Researcher: The target is an Hpt domain-containing protein from Zooshikella, possibly just one domain of it: MEHIDLAALQELQEVMEDEYNQLVETFIRDSEQRIAAMDEALAEHDAEQMRELAHSLKGSCLNMFITPLAHLAREIENLARERQLEPISPLILGLQQEFKTVSRLLKETLTD

The starting design is an antibody Fv: VH: QVQLQHSGGGLEQPGGSLRISCAASGFTLRKSDMSWVRQAPGKGLQWVSTILSITGSTHYADSVRGRFTVSRDTSKNMVYLQMNSLRVEDTALYYCVKEGSDSDFWGQGTLVTVSS VL: DIQMTQSPATLSVSPGETVTLSCRASQSTLGDVAWYRHKAGQAPMILVSGVSYRASGAPARFSGSGYGTEFTLTITSLQSEDFAVYYCLQDFTPSYTFGQGTKVEVK

Co-folded model of the target and the binder:
Amino acid sequence: MEHIDLAALQELQEVMEDEYNQLVETFIRDSEQRIAAMDEALAEHDAEQMRELAHSLKGSCLNMFITPLAHLAREIENLARERQLEPISPLILGLQQEFKTVSRLLKETLTD
Amino acid sequence: QVQLQHSGGGLEQPGGSLRISCAASGFTLRKSDMSWVRQAPGKGLQWVSTILSITGSTHYADSVRGRFTVSRDTSKNMVYLQMNSLRVEDTALYYCVKEGSDSDFWGQGTLVTVSS
Amino acid sequence: DIQMTQSPATLSVSPGETVTLSCRASQSTLGDVAWYRHKAGQAPMILVSGVSYRASGAPARFSGSGYGTEFTLTITSLQSEDFAVYYCLQDFTPSYTFGQGTKVEVK
Repeated sequence: MEHIDLAALQELQEVMEDEYNQLVETFIRDSEQRIAAMDEALAEHDAEQMRELAHSLKGSCLNMFITPLAHLAREIENLARERQLEPISPLILGLQQEFKTVSRLLKETLTD
Repeated sequence: QVQLQHSGGGLEQPGGSLRISCAASGFTLRKSDMSWVRQAPGKGLQWVSTILSITGSTHYADSVRGRFTVSRDTSKNMVYLQMNSLRVEDTALYYCVKEGSDSDFWGQGTLVTVSS
Repeated sequence: DIQMTQSPATLSVSPGETVTLSCRASQSTLGDVAWYRHKAGQAPMILVSGVSYRASGAPARFSGSGYGTEFTLTITSLQSEDFAVYYCLQDFTPSYTFGQGTKVEVK
């Protein structure tokens, strides 16, 4: 599976019509904020907040057919649910790198 | 402890408007996504809308998009659902839901009836 | 849109039995699936989230599993409060899709 299932996303684009660009821009903005908040939650040892941030990011990614990023978020969510915060730090680095790629690809799908 | 107190339900005519509310306590709206879920008589559960905790961005089911608006007042810890252009099929028990990955919490619901 | 199809529509069983409820998603996803019990006159209660993680406060007799598009909820040693309607949910925060429900009723 690639970074984004672009065929599925194209079908979503056709259904959403005029709303597609806003959907993508909202996803990017919200995801940037969640990922930044994960760094904060990790520094504060806030496992509950980490779990909720990862859960929301995972759901947003699945909605946009962004499966590899969703998998990283699910791993973080599960570790946070078990209050195992130490292994999350390297996963956040991988998450940030994958999101950078995803954000670039999504921007290339924008119209007008 | 988490509590979600509903208000604002009632009877309305088709084409009318109604605002329902949910007062949250035991947590801050800045930290939890909030959803509205409804159940029409004799029917299953149907998601209606969500407002995201961090950005406040709003999301809607197709059946209500353009007619319903979810909003919040984080200083009062209140979530609102403004329902415009009401239809008979909007008749339902409306639940306010605190989202979470470990568990969620549902209010008791408020009844909205749309009939002529 | 993802659709969630539950089976069976109605299940007639005796207390103490073990039952398995099924839910099928219309397309293959990571399957962030939740299960709810809804007794008449009460708010729905979450039992399972993340396909297989029992929710805080849910009784140990509930377990979830699944892969691809196929998901199940297993209830061991069915109790009187378990005669209710059960919903599966595809959790794509910020949007959600419920299945149509399975009614579990006393035989």

How does it sit?

Modeller: Every structure and binding outcome here is computed rather than measured. Numbering is sequential along each chain; binder residues carry VH or VL, and the rest are the target's.

The Fv lies across the target's helices. VH Ile54 rests on Leu53, while VH Thr55 and VH Ser57 hydrogen-bond to Asp30. VL Leu30 nestles against Leu62, Thr67 and His71, VL Asp32 pairs with Lys58, and VL Tyr53 covers Asn78 and Arg81. CDR-L3 hydrogen-bonds to His55, Ser60 and Asn63.

Researcher: Should VL L30F be considered a gain-of-binding mutant?

Modeller: No, it is predicted to lose binding. Leucine fits against Leu62, Thr67 and His71, but with phenylalanine the Fv has no reliable placement, leaving the cause unclear.

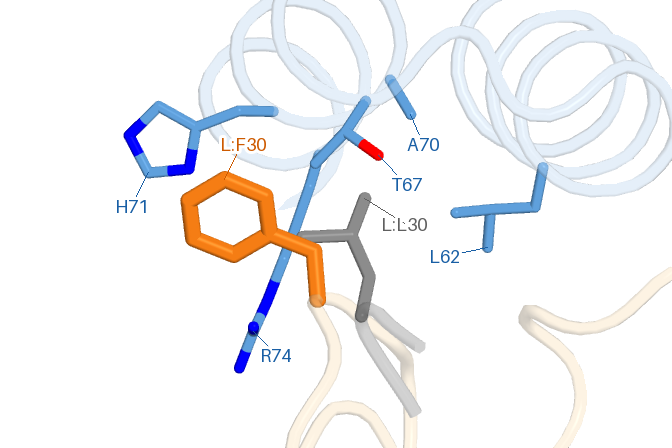
VL L30F near Leu62, Thr67 and His71, with the old side chain gray, the new orange and target residues blue. In every panel, a dashed line is a polar contact in that particular model; the text goes by what most predictions agree on, which may be fewer bonds.

Researcher: Suppose someone swaps in VL L30I and D32N. Is that an upgrade?

Modeller: No, a predicted downgrade, with no dependable pose. Losing the salt bridge to Lys58 may hurt, but so may isoleucine's different branching beside Leu62.

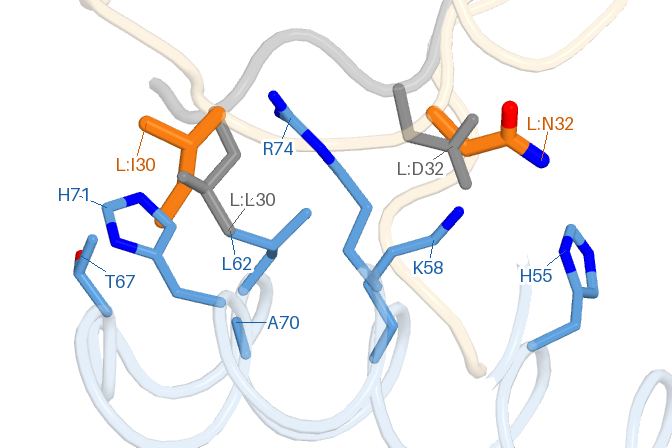
VL L30I and D32N overlaid on the earlier pose, near Lys58 and Leu62.

Researcher: Would you expect VH L52E to loosen the hold?

Modeller: No, the modelled hold tightens, and the change stays. Leucine only grazes Asp30 and Arg34, whereas glutamate forms a salt bridge with Arg34, a plausible source of the gain. The pose also shifts: VH Lys31 pairs with Glu44, while VH Thr55 loses its hydrogen bond to Asp30.

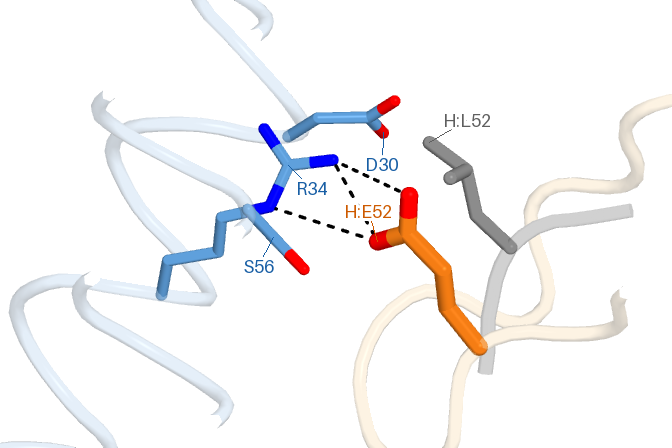
VH L52E near target Asp30, Arg34 and Ser56.

Researcher: Does VL T93Y count as a gain?

Modeller: Yes, a large predicted gain, and it is carried forward. In the shifted pose, threonine has no lasting partner. Tyrosine lies on target Ser56, Gly59 and Ser60, hydrogen-bonding to Arg34 and, through its backbone, Asn63. Those small residues probably leave room for a ring with a polar tip.

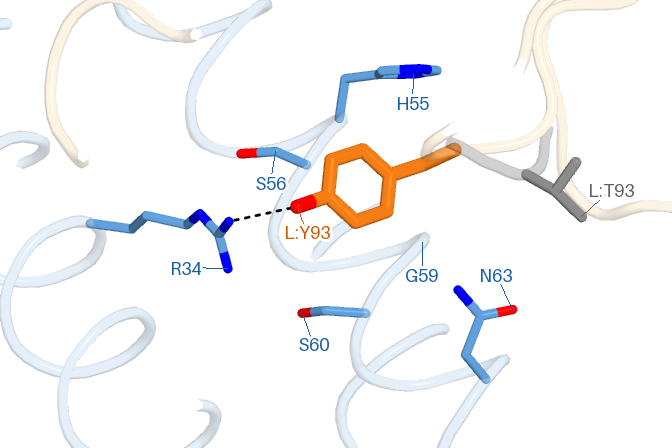
VL T93Y near target Arg34, Ser56, Gly59 and Ser60.

Researcher: Would swapping in VH T55D be an upgrade?

Modeller: No, a steep predicted downgrade. Threonine sits against Asp30 and Arg34; aspartate brings negative charge beside Asp30, probably repelling it. VH Ser57 also loses its hydrogen bond there.

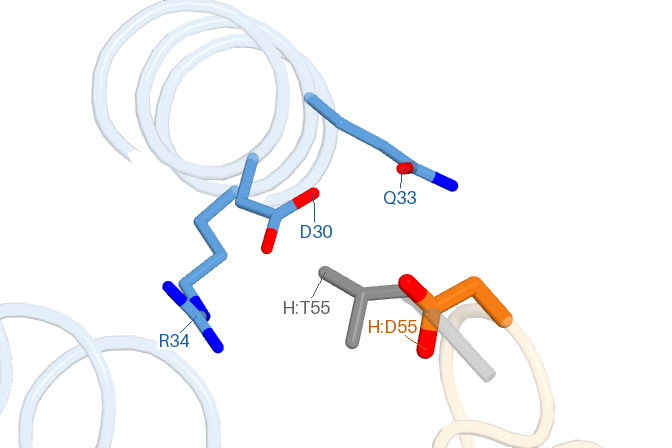
VH T55D near Asp30, Gln33 and Arg34.

Researcher: Would VL L30M with G31R loosen the hold?

Modeller: Yes, the predicted hold loosens greatly. VL Leu30 now contacts Lys58, Leu62 and Arg74, and VL Gly31 skims Lys58. Arginine might be repelled by these positive neighbours, but the mutant's placement is too uncertain to blame either change.

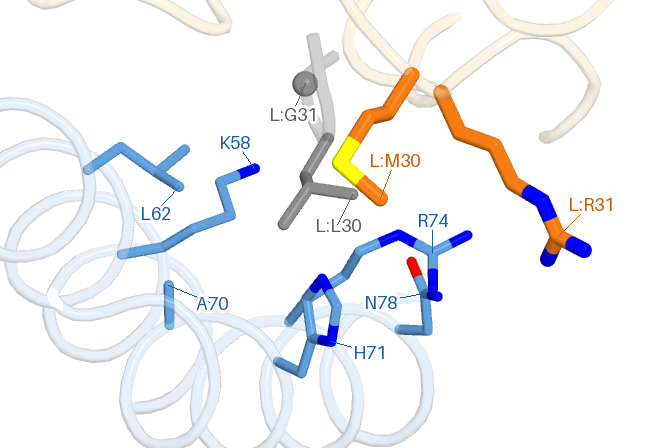
VL L30M and G31R near Lys58, Leu62 and Arg74.

Researcher: Is VH D33N with VL Y93M a gain-of-binding mutant?

Modeller: No, predicted binding is neutral, so neither stays. Asparagine removes a like charge beside target Glu52 but gives up a backbone hydrogen bond to it. Methionine meets His55 and keeps the backbone bond to Asn63, while losing tyrosine's other contacts. Benefits and costs may cancel.

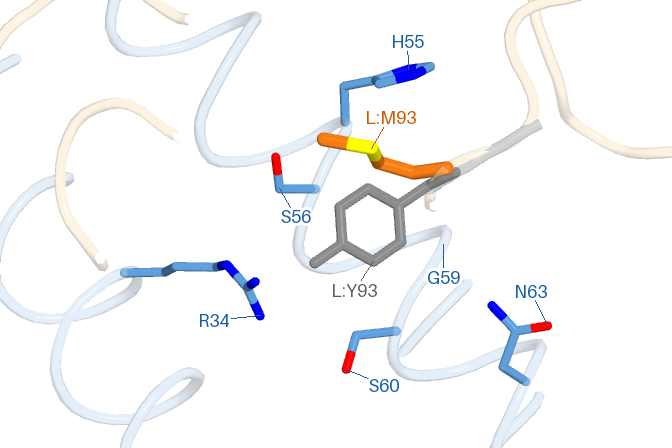
VL Y93M near Arg34, His55 and Asn63.

Researcher: Suppose VL Y53E goes in. An upgrade?

Modeller: No, a computed downgrade. Both side chains lean on Arg81, but glutamate also approaches Glu82, whose repulsion may outweigh any attraction to the arginine.

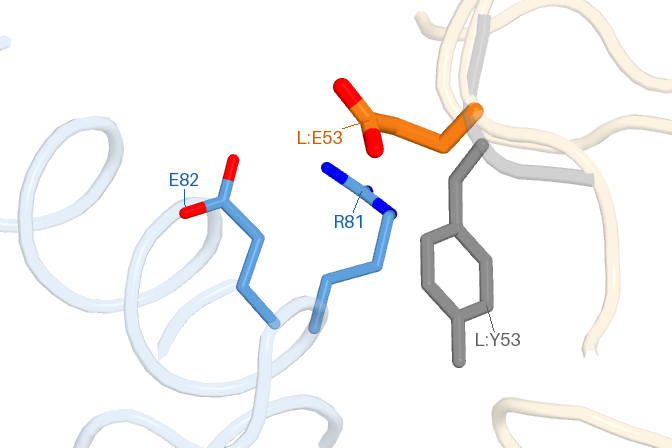
VL Y53E beside Arg81 and Glu82.

Researcher: Would you expect VH G100Y to weaken the grip?

Modeller: No, the predicted grip is about the same, and glycine stays. Glycine hardly reaches Glu48 or Arg51. Tyrosine adds packing against Glu48, perhaps offset by VH Asp102 coming near that same negative charge.

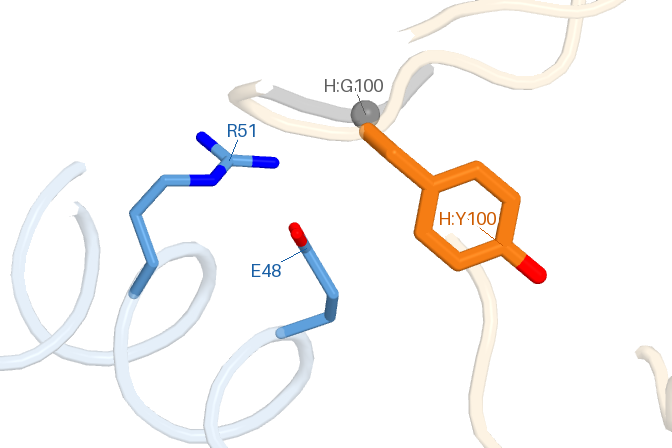
VH G100Y beside Glu48 and Arg51.

Researcher: Should VL L30F with Y96D be considered a gain?

Modeller: Yes, predicted binding rises greatly, and both join the best design so far. Phenylalanine keeps leucine's contact with Leu62 but drops those with Lys58 and Arg74. Neither residue at VL 96 steadily touches the target. Elsewhere, VL Asp32 gains packing against His55 and loses a salt bridge to Arg81. These contacts don't readily explain the gain. VL L30F alone fares worse in the starting design, but the background differs, so neither change can take sole credit.

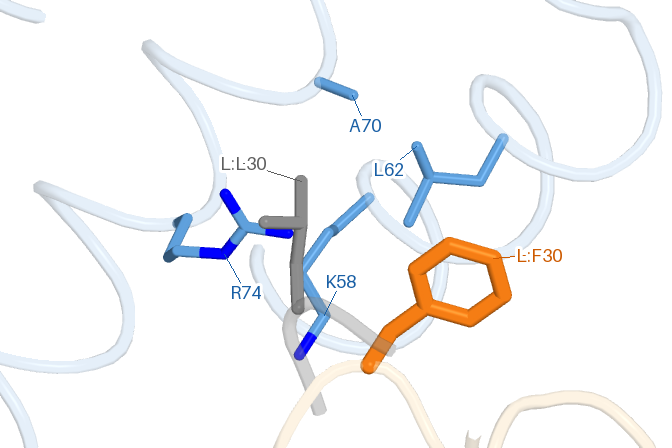
VL L30F near Lys58, Leu62 and Arg74.

Researcher: Would VL Y53R with D91Q be an upgrade?

Modeller: No, a severe predicted downgrade, without a trustworthy pose. Tyrosine spans Asn78, Arg81 and Glu82, and aspartate makes a backbone hydrogen bond to His55. The new arginine might repel Arg81, though the two effects can't be separated.

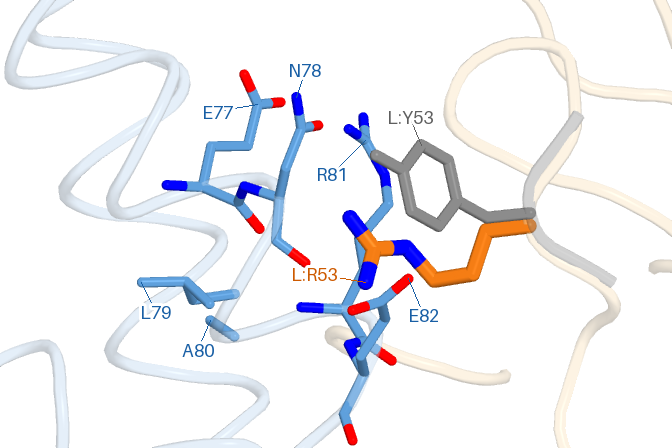
VL Y53R overlaid on the earlier pose, near Asn78, Arg81 and Glu82.

Researcher: Does VL S56T loosen the hold?

Modeller: No, the modelled hold is essentially unchanged, so serine stays. Neither side chain finds a consistent partner on the target.

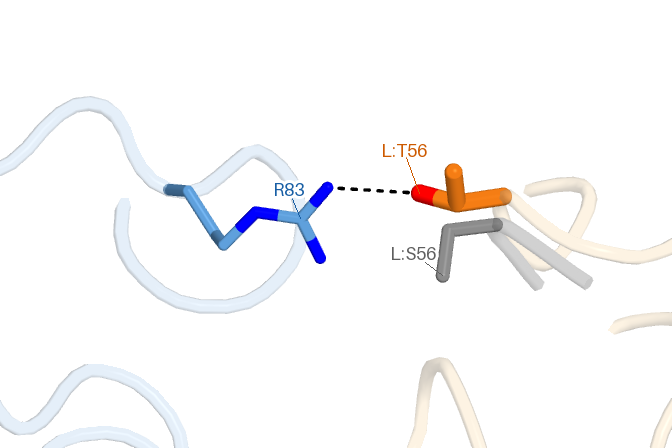
VL S56T shown with Arg83.

Researcher: Do VL G50A and S56D together gain binding?

Modeller: No, they are predicted to be neutral, and neither is kept. Alanine turns a glancing contact with Arg81 into packing, and aspartate adds a salt bridge to Arg83. However, VL Ser49 loses its hydrogen bond to Arg81 and VL Tyr53 leaves Asn78, possibly evening the balance.

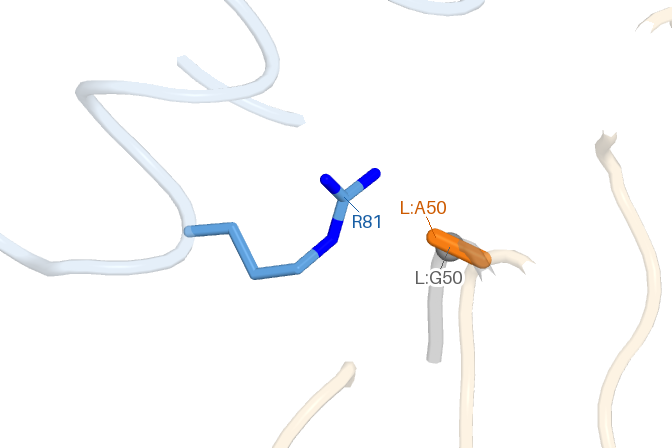
VL G50A beside Arg81.

Researcher: Suppose someone introduces VL Y53T and P94R. An upgrade?

Modeller: No, a large predicted downgrade. Threonine keeps Arg81 and hydrogen-bonds to Glu82, but no longer covers Asn78. Arginine, like proline, only brushes the target, while VL Phe92 and VL Tyr93 lose contacts with Asn63. Proline may help shape that loop, though either change could be responsible.

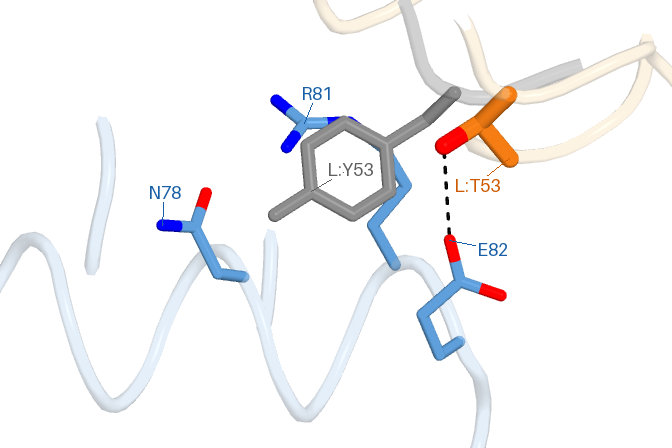
VL Y53T near Asn78, Arg81 and Glu82.

Researcher: Would you expect VH G100S to loosen the hold?

Modeller: Yes, it is predicted to loosen. Serine, like glycine, scarcely meets Glu48 and Arg51, while VL Tyr53 slips off Asn78 and VL Phe92 off Leu62. Since tyrosine is tolerated here, simple crowding is unlikely, and the local contacts offer no explanation.

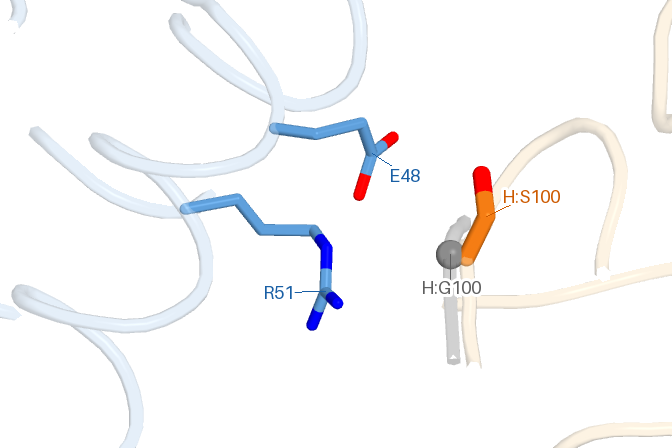
VH G100S beside Glu48 and Arg51.

Researcher: Should VL S49R with G50N count as a gain?

Modeller: No, computed binding falls. Asparagine packs and hydrogen-bonds with Arg81, which glycine only skims. But arginine replaces the framework serine's hydrogen bond to Arg81 with a positive charge near Arg51, which may cost more.

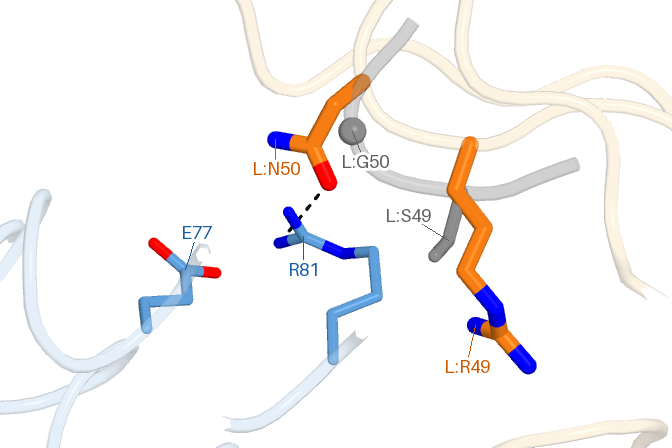
VL S49R and G50N near Glu77 and Arg81.

Researcher: Would VH I54S with VL F92Y be an upgrade?

Modeller: No, a predicted downgrade. Serine largely gives up isoleucine's packing against Gln33, Ala37 and Leu53. Tyrosine keeps Leu62 and hydrogen-bonds to Asn63, but loses Gly59. Reduced packing at either site could explain it.

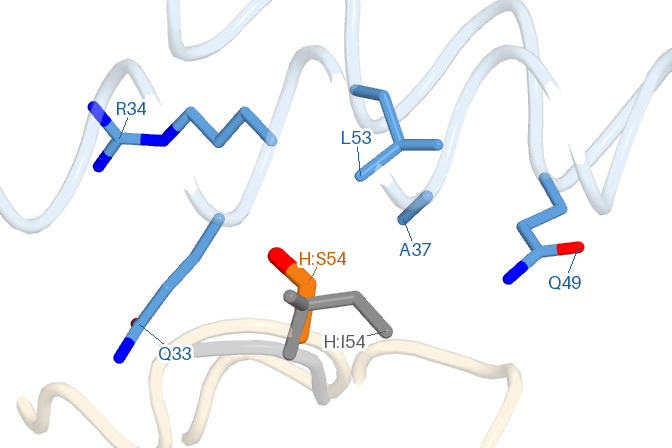
VH I54S near Gln33, Ala37 and Leu53.

Researcher: Would VH K31A weaken the hold?

Modeller: No, the expected hold is much the same, and lysine stays. Alanine loses salt bridges to Glu40 and Glu44 and packing against Gln49, while VH Arg30 gains a backbone hydrogen bond to Gln49. That may compensate, or the bridges may contribute little.

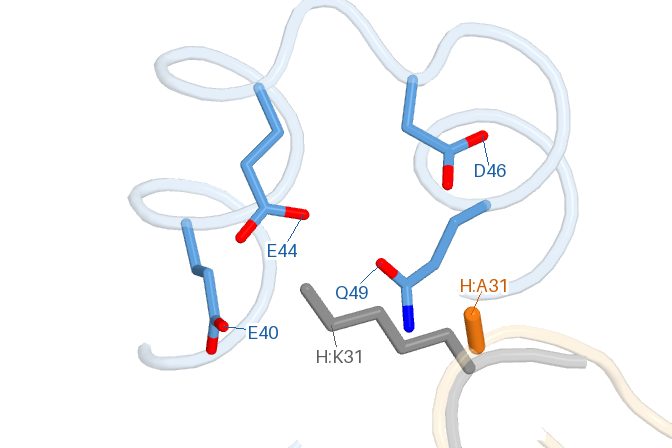
VH K31A near Glu40, Glu44 and Gln49.

Researcher: Which design comes out best overall?

Modeller: The one with VH L52E and VL L30F, T93Y and Y96D. It has a confidently modelled interface and is predicted to bind far better than the start: VH: QVQLQHSGGGLEQPGGSLRISCAASGFTLRKSDMSWVRQAPGKGLQWVSTIESITGSTHYADSVRGRFTVSRDTSKNMVYLQMNSLRVEDTALYYCVKEGSDSDFWGQGTLVTVSS VL: DIQMTQSPATLSVSPGETVTLSCRASQSTFGDVAWYRHKAGQAPMILVSGVSYRASGAPARFSGSGYGTEFTLTITSLQSEDFAVYYCLQDFYPSDTFGQGTKVEVK

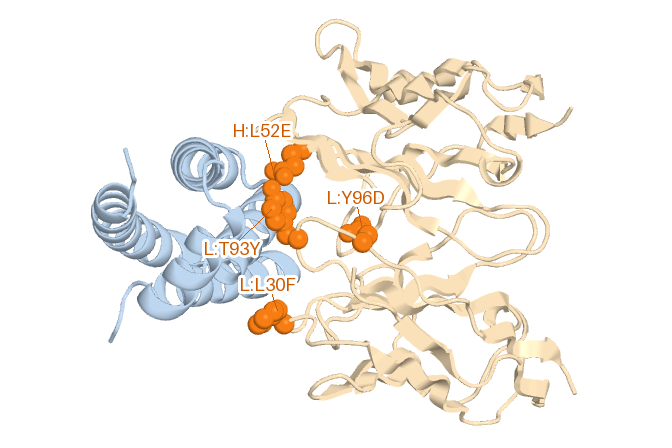
The whole final complex, target pale blue and binder pale orange, with changed side chains as orange spheres.

Researcher: What does this target want from a binder?

Modeller: The predictions favor glutamate at VH 52 to pair with Arg34, and tyrosine at VL 93 to lie over target Ser56, Gly59 and Ser60. They also favor neutral threonine at VH 55, tyrosine at VL 53 against Arg81, and VL Phe30 with VL Asp96 as a pair. Less directly, combined changes support keeping hydrophobic VH Ile54 and VL Phe92, VL Asp32 opposite Lys58, small polar VL Ser49, and VL Pro94.

They disfavor acids beside Asp30 or Glu82, serine at VH 100, and probably added positive charge near Arg51 or Lys58. Salt bridges to Glu40 and Glu44, or an extra one to Arg83, appear to matter little.